Interface mutations in a minibinder directed against Legionella Cas2

The target is the CRISPR-associated endoribonuclease Cas2 from Legionella.

Target sequence: MQIRLYKEYIVSYDIRDNSIRRTIYERLKDIGLTPVQKSVFWGYLNEPEKRYLTNVLKKELAKQDTAFITPCKLAQDYEVNLINLELDELRKPDGHIIV

Starting minibinder sequence: GEEAREKLREEVTIIVRMLMLRALRKAGGDPERLREEARKEVLYFFVPDGTPEELEVALKLAEAFADAAERAGLKDRRGFDKVFAEAMEAVRRQ

Predicted structure:
Amino acid sequence: MQIRLYKEYIVSYDIRDNSIRRTIYERLKDIGLTPVQKSVFWGYLNEPEKRYLTNVLKKELAKQDTAFITPCKLAQDYEVNLINLELDELRKPDGHIIV
Amino acid sequence: GEEAREKLREEVTIIVRMLMLRALRKAGGDPERLREEARKEVLYFFVPDGTPEELEVALKLAEAFADAAERAGLKDRRGFDKVFAEAMEAVRRQ
């Protein structure tokens, strides 16, 4: 089956080292996530992409660095308040199921 | 079963695609460097966090990618999707 299950996520990190931060920024863009604030990404991930991202964060962050990945419904919940931020231009997975 | 193995191969392919993008970036347009970086990325990800079956699938795909990239003269992200698709097809025929 070619259809995949995606969930909507926010990924946020607090990374001290500029080189590590740049690496994480680029890897998140490579997955297809969108930077929506400084050190905050948003988008859709399927399970292998989530596994990849979790692995990258666990391996690349220094001991003093932190990050989290959380499911969210920013694009799907009418009660969400967005201030100076628009998600309607953000990429969605065509031909797949968002759960 | 066989459905489970097919799903495993599909999921590994999704991960390897992201690893090959990183390898391509690190290689800076050098095809011998790309082959080395592609293998390193796969080992780094799958040796500590994968199964032998996943690693075998990932290594075969990374080698096929390096071969296809060399044939295509792939230097950077432009053309990556086509080259990676060729690699997936090459592995599927085996």

All structures and effects on binding described here are computed, and none is measured by experiment.

1. The binder mutations Glu10Met and Ile15Thr together lower predicted affinity sharply. In the starting design, these helix 1 residues respectively form a salt bridge with target Arg4 and rest against target Pro48 and Arg51. The variant cannot be placed reliably on Cas2, so the loss of charge and of nonpolar bulk are only possible causes. The starting design remains the current lead.

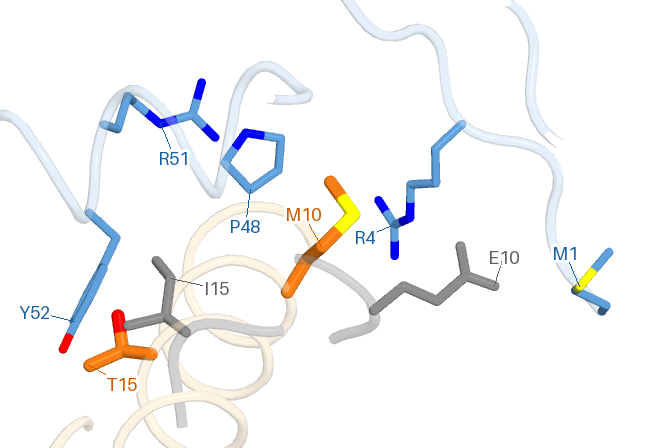
Glu10Met and Ile15Thr, with old side chains in gray, new ones in orange, and target residues, including Arg4, Pro48 and Arg51, in blue. In every panel, a dashed line is a polar contact in that particular model; the text follows the consensus of the predictions, so the two can differ.

2. With Leu19Arg and Leu21Met, the design is predicted to bind far more weakly. On helix 1, Leu19 lies against target Tyr52, whereas Leu21 only grazes target Asp30. No dependable complex emerges, but a charge introduced at a nonpolar contact seems the likelier fault.

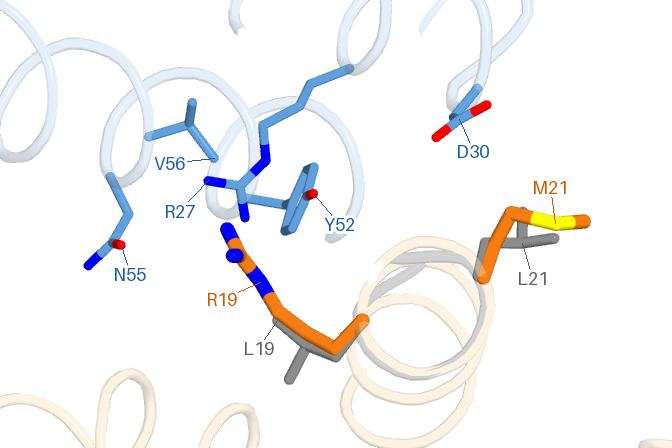
Leu19Arg and Leu21Met, superimposed on the earlier design's pose, with target Arg27, Asp30 and Tyr52.

3. Asp49Val, in a binder loop, is predicted to be strongly deleterious. The aspartate hydrogen-bonds to target Asn55 and makes a backbone hydrogen bond with target Arg51. Valine's branched side chain cannot accept hydrogen bonds and may alter the loop, although the variant's placement is too uncertain to confirm this.

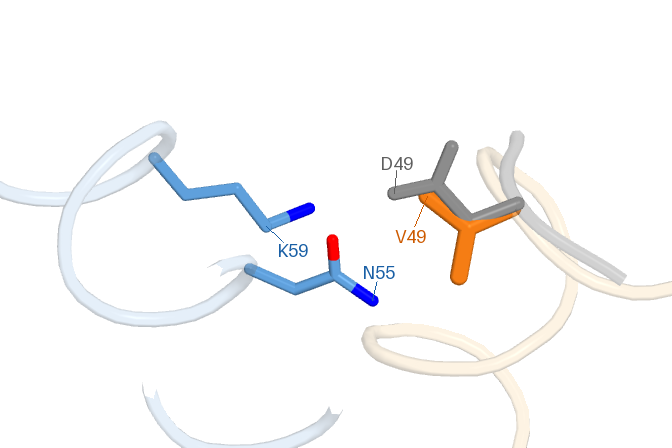
Asp49Val beside target Asn55 and Lys59.

4. Computed binding goes up greatly with Tyr44Trp, on helix 2. Tyrosine contacts only target Lys59, through packing and a backbone hydrogen bond; tryptophan keeps both interactions and also reaches target Arg27, Val56 and Glu60. The larger indole probably fills a space that tyrosine leaves partly open. Binder Arg22 also gains contacts with target Thr23 and Glu26, and this variant becomes the current lead.

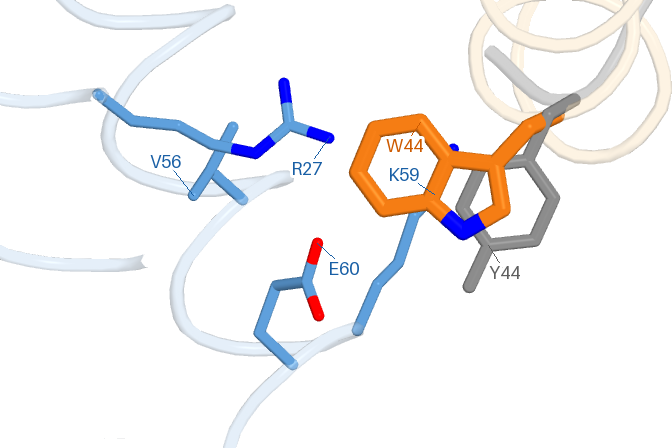
Tyr44Trp with target Arg27, Val56, Lys59 and Glu60.

5. Glu11Gln is predicted to be neutral and is not retained. Either side chain sits against target Pro48, suggesting that this helix 1 contact needs no negative charge. Binder Glu10 loses its salt bridge to target Arg4, while it and binder Ile14 gain contact with target Ile3.

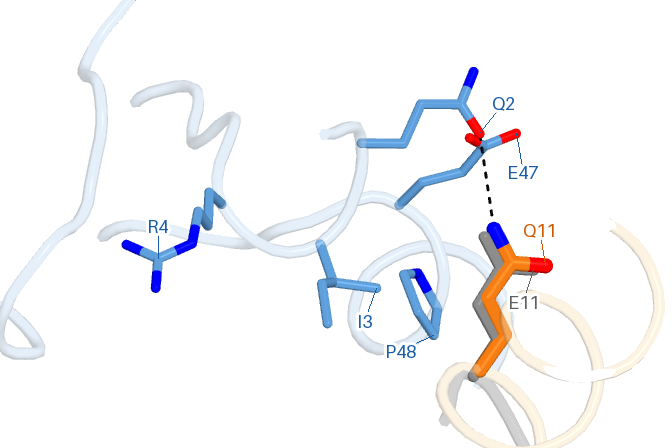
Glu11Gln near target Ile3, Arg4 and Pro48.

6. Ala62Met with Asp67Glu leaves predicted affinity about the same, and neither is kept. These helix 3 positions make no persistent contact with Cas2 before or after mutation. The salt bridge from binder Arg77 to target Asp30 disappears without evident cost.

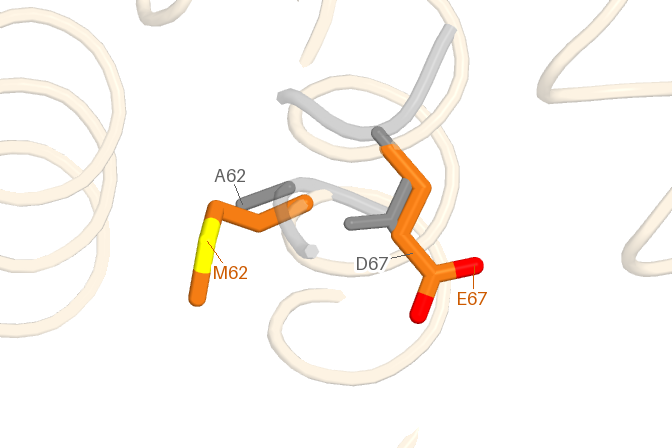
Ala62Met and Asp67Glu, with no target residue close enough to be drawn.

7. The Glu41Asp variant is far inferior by the score. Glu41, on helix 2, pairs with target Arg27, but aspartate, one methylene shorter, apparently cannot reach it. Binder Trp44 also loses contact with that arginine, and binder Arg22 exchanges target Thr23 and Glu26 for Glu60. The glutamate may therefore help hold target Arg27 against the indole.

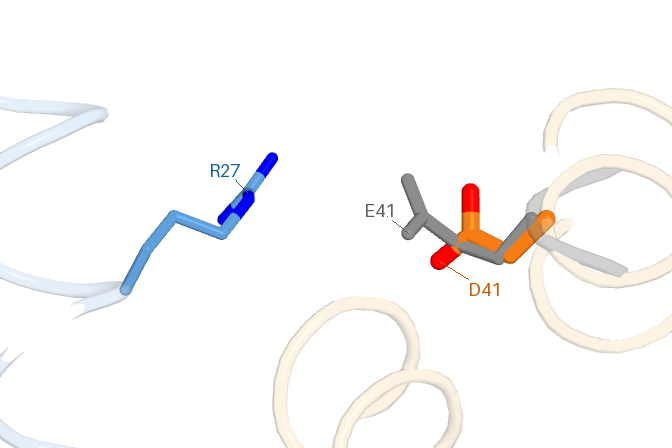
Glu41Asp and target Arg27.

8. Predicted affinity falls steeply when Ile15Ala is combined with Phe45Tyr. Ile15 covers target Pro48, Arg51 and Tyr52, whereas alanine merely brushes Tyr52. On helix 2, the new tyrosine keeps target Tyr52 and Asn55, hydrogen-bonding to the latter, but shifts its packing from target Arg51 to Val56 and Lys59. Lost nonpolar cover plausibly outweighs the added hydrogen bond, although the two mutations cannot be separated.

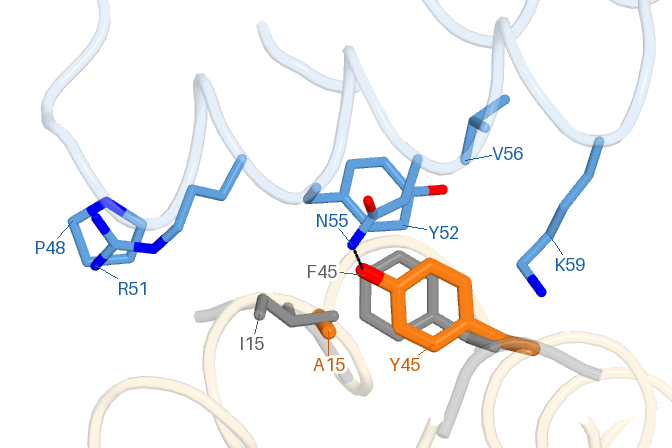
Ile15Ala and Phe45Tyr with target Pro48, Arg51, Tyr52 and Asn55.

9. The variant carrying Met18Pro and Arg22Ser, both on helix 1, is predicted to bind more tightly. Proline preserves methionine's contacts with target Ile31 and Tyr52 but gives up Glu49. Serine forfeits arginine's interactions with target Thr23 and Glu26, yet replaces a like-charge approach to target Arg27 with a hydrogen bond. Relief of repulsion may help, although binder Lys26 now approaches the same arginine and proline usually strains a helix. Neither mutation can be credited alone, and both join Trp44 in the current lead.

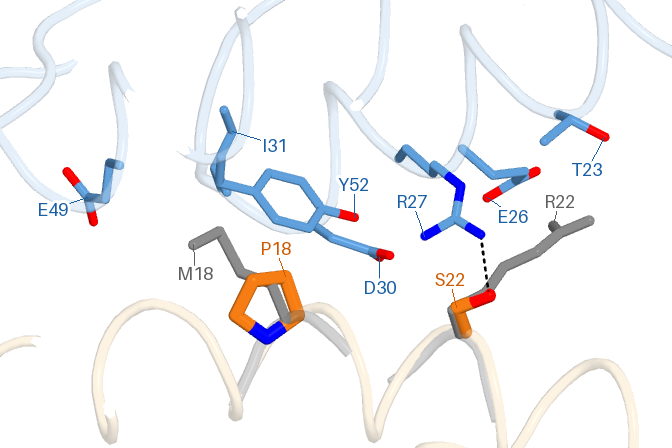
Met18Pro and Arg22Ser with target Glu26, Arg27, Ile31 and Tyr52.

10. Computed binding goes down with Ile15Arg and Leu21Ile. Arginine still touches target Pro48, but sets a positive charge beside target Arg51 where isoleucine provides packing. The salt bridge from binder Glu54 to Arg51 is also lost. Since binder position 21 keeps its contact with target Asp30, repulsion at position 15 is the more plausible cause.

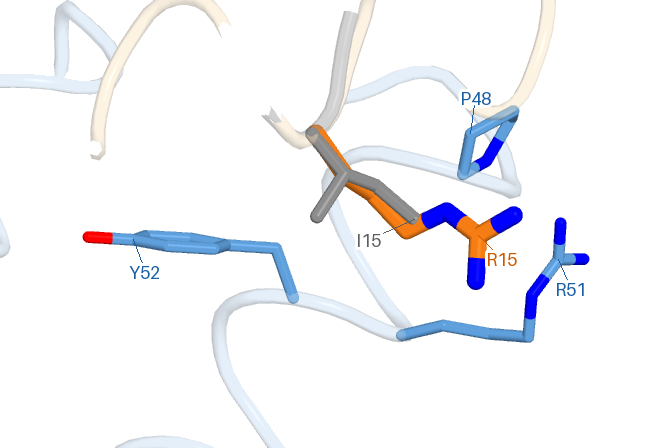
Ile15Arg beside target Pro48, Arg51 and Tyr52.

11. Pro18Phe together with Phe46Asp is predicted to be deleterious. The new ring adds target Asp30 and Glu49 to proline's partners, while position 46, on helix 2, stays at the fringe of target Arg51. Binder Asp49 loses its salt bridge with target Lys59. An aromatic ring may suit these acidic neighbors poorly, but removing Phe46 could equally disturb the binder itself.

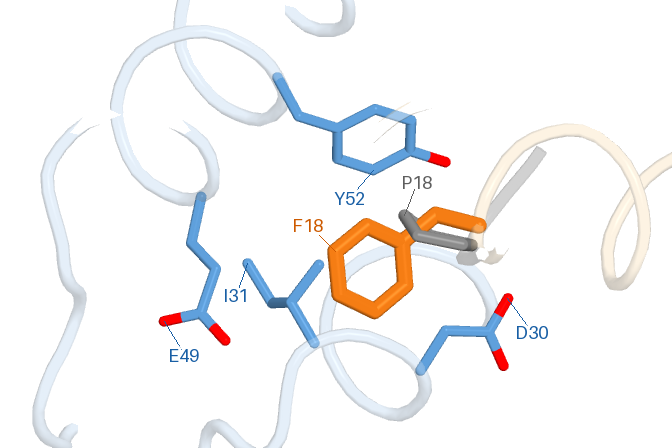
Pro18Phe with target Asp30, Ile31, Glu49 and Tyr52.

12. Ile14Thr and Leu21Lys yield a variant comparable by the score, so the current lead stands. On helix 1, threonine keeps target Pro48 and Glu49 but loses Arg4. Lysine maintains leucine's contact with target Asp30 and adds a hydrogen bond to its backbone. Both mutations may be tolerated, or their effects may cancel.

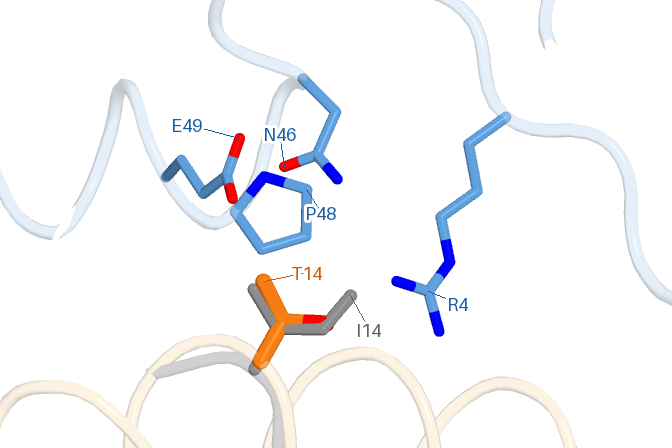
Ile14Thr near target Arg4, Pro48 and Glu49.

13. Gly1Ser has no appreciable effect on computed binding and is not carried forward. Neither residue engages Cas2 consistently from the binder's amino terminus.

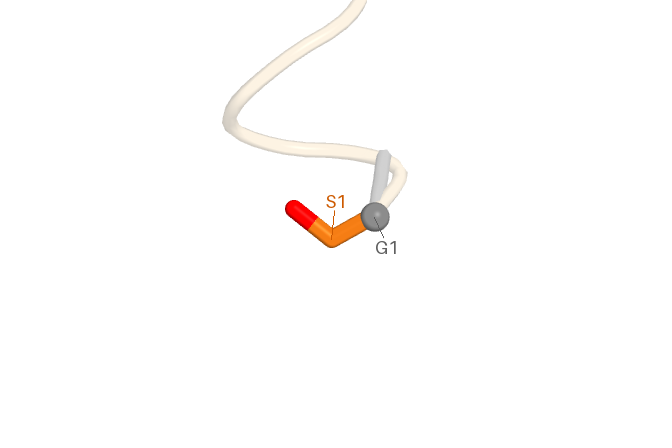
Gly1Ser, with no target residue near enough to appear.

14. Combining Leu19Arg with Phe45Tyr makes predicted binding much weaker. Both original residues lean on target Tyr52, and Phe45 also meets target Arg51 and Asn55. The variant has no trustworthy bound arrangement to inspect. Each mutation has now appeared in two strongly unfavorable pairs, which suggests a preference for nonpolar partners around target Tyr52 without isolating either effect.

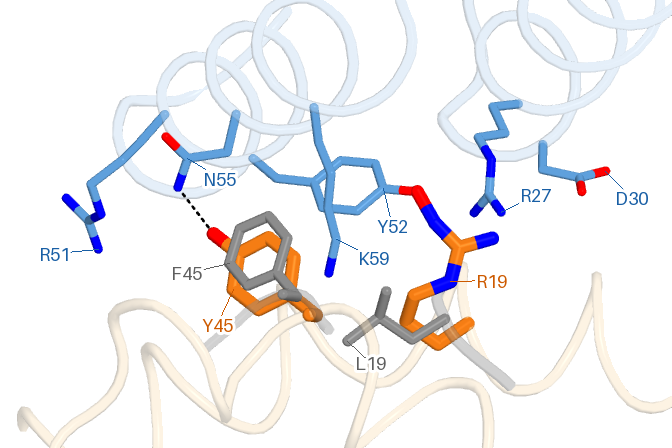
Leu19Arg and Phe45Tyr with target Arg51, Tyr52 and Asn55.

15. Predicted affinity falls with Pro18Trp and Leu21Arg. Tryptophan retains target Ile31 and Tyr52, reaches Asp30 and hydrogen-bonds to Glu49, while arginine adds a salt bridge to target Asp30. These gains do not explain the decline. As in variant 11, a bulky ring at binder position 18 may be difficult to accommodate.

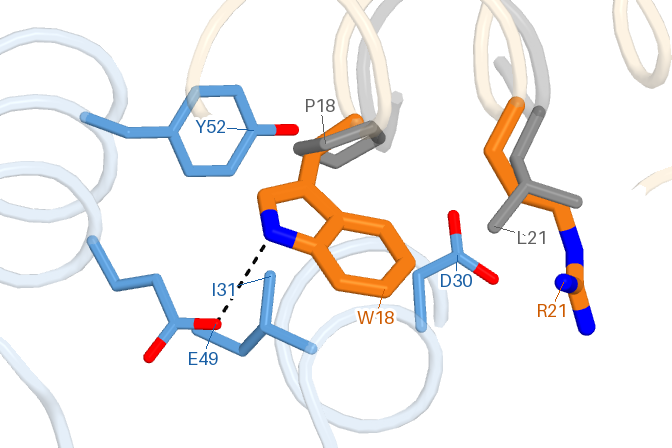
Pro18Trp and Leu21Arg with target Asp30, Ile31, Glu49 and Tyr52.

16. The pair Trp44Glu and Gly50Tyr is predicted to be highly deleterious. The indole's broad contact with target Arg27, Val56, Lys59 and Glu60 shrinks to a glancing approach to Lys59. In the binder loop, tyrosine meets target Arg51 more fully than glycine does, but binder Ile15 loses that contact. Given variant 4, removal of tryptophan probably dominates.

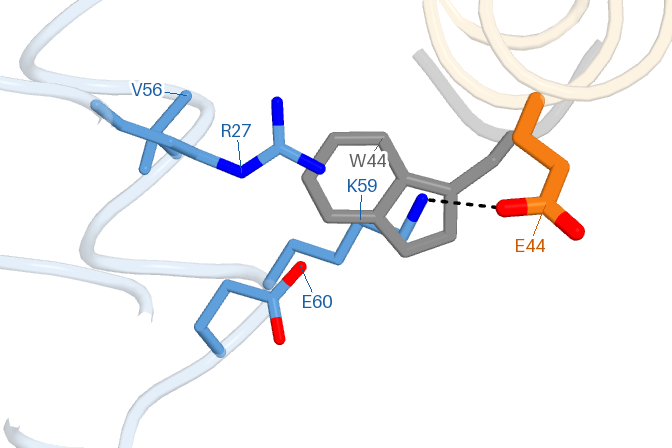
Trp44Glu with target Arg27, Val56, Lys59 and Glu60.

17. With Leu19Phe and Glu54Asp, computed binding drops sharply. Phenylalanine keeps target Tyr52 and adds Val56, whereas the shortened acid on helix 3 loses its salt bridge to target Arg51. Binder Ile15 and Trp44 also separate from target Arg51 and Arg27, respectively. Insufficient reach, as in variant 7, and crowding by the ring could both contribute.

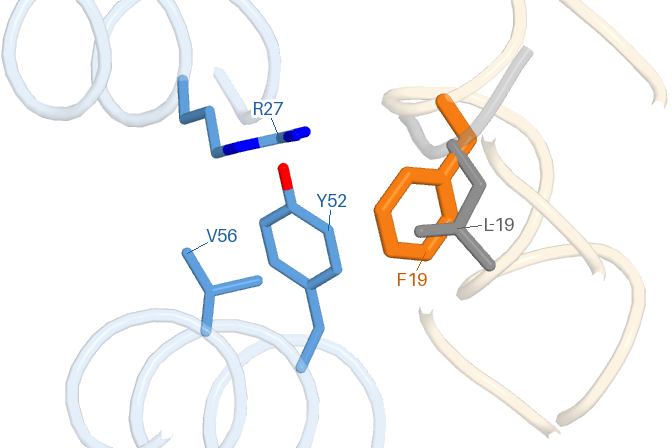
Leu19Phe beside target Arg27, Tyr52 and Val56.

18. Glu11Lys leaves predicted affinity essentially unchanged and is not adopted. Lysine preserves contact with target Pro48 and adds a hydrogen bond to target Gln2, packing against Ile3 and a salt bridge with Glu47. Losses between binder Ile14 and target Arg4, and between binder Asp49 and target Lys59, may offset these gains. Taken with variant 5, the result suggests that charge matters little here.

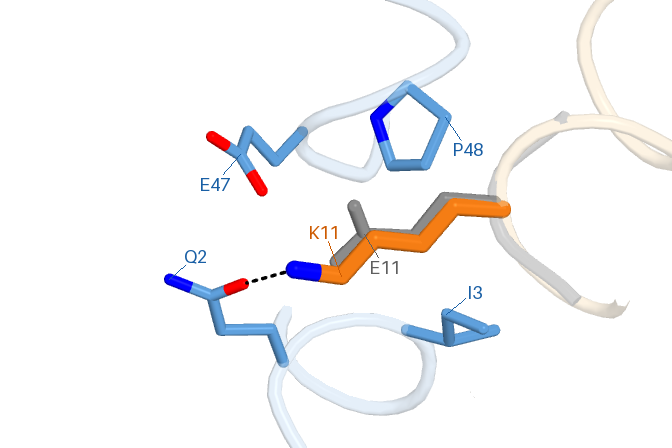
Glu11Lys with target Gln2, Ile3, Glu47 and Pro48.

The best design overall is variant 9, which carries Tyr44Trp, Met18Pro and Arg22Ser. Its interface is modelled with confidence, and it is predicted to bind far more tightly than the starting design.

Final sequence: GEEAREKLREEVTIIVRPLMLSALRKAGGDPERLREEARKEVLWFFVPDGTPEELEVALKLAEAFADAAERAGLKDRRGFDKVFAEAMEAVRRQ

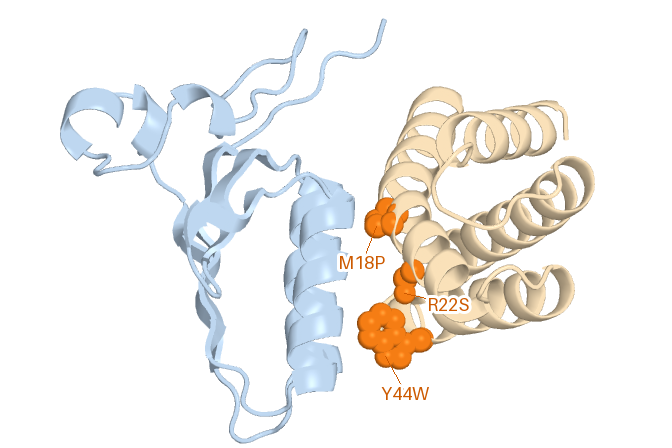
The whole final complex, with the target in pale blue, the binder in pale orange and side chains that differ from the start as orange spheres.

Against this face of Cas2, the predictions favor a nonpolar center supplied by two binder helices. The clearest preference is for tryptophan at position 44, spanning target Arg27, Val56, Lys59 and Glu60. Binder Ile15, Leu19 and Phe45 cover the surface around target Pro48, Arg51 and Tyr52, although the evidence for each comes from paired mutations. Compact proline at position 18 and small, polar serine at position 22 are favored as a combination.

Around this center, the predictions favor acidic side chains that reach the target's basic residues: binder Glu41 to Arg27, Asp49 to Lys59 and, less certainly, Glu54 to Arg51. Binder position 11 tolerates either charge, and the mutations tried away from the interface offer no predicted benefit. The predictions argue against shortening Glu41 or Glu54, replacing Asp49 with valine, placing charges at positions 15, 19 or 44, or putting a large aromatic ring at position 18, even where a variant makes additional contacts.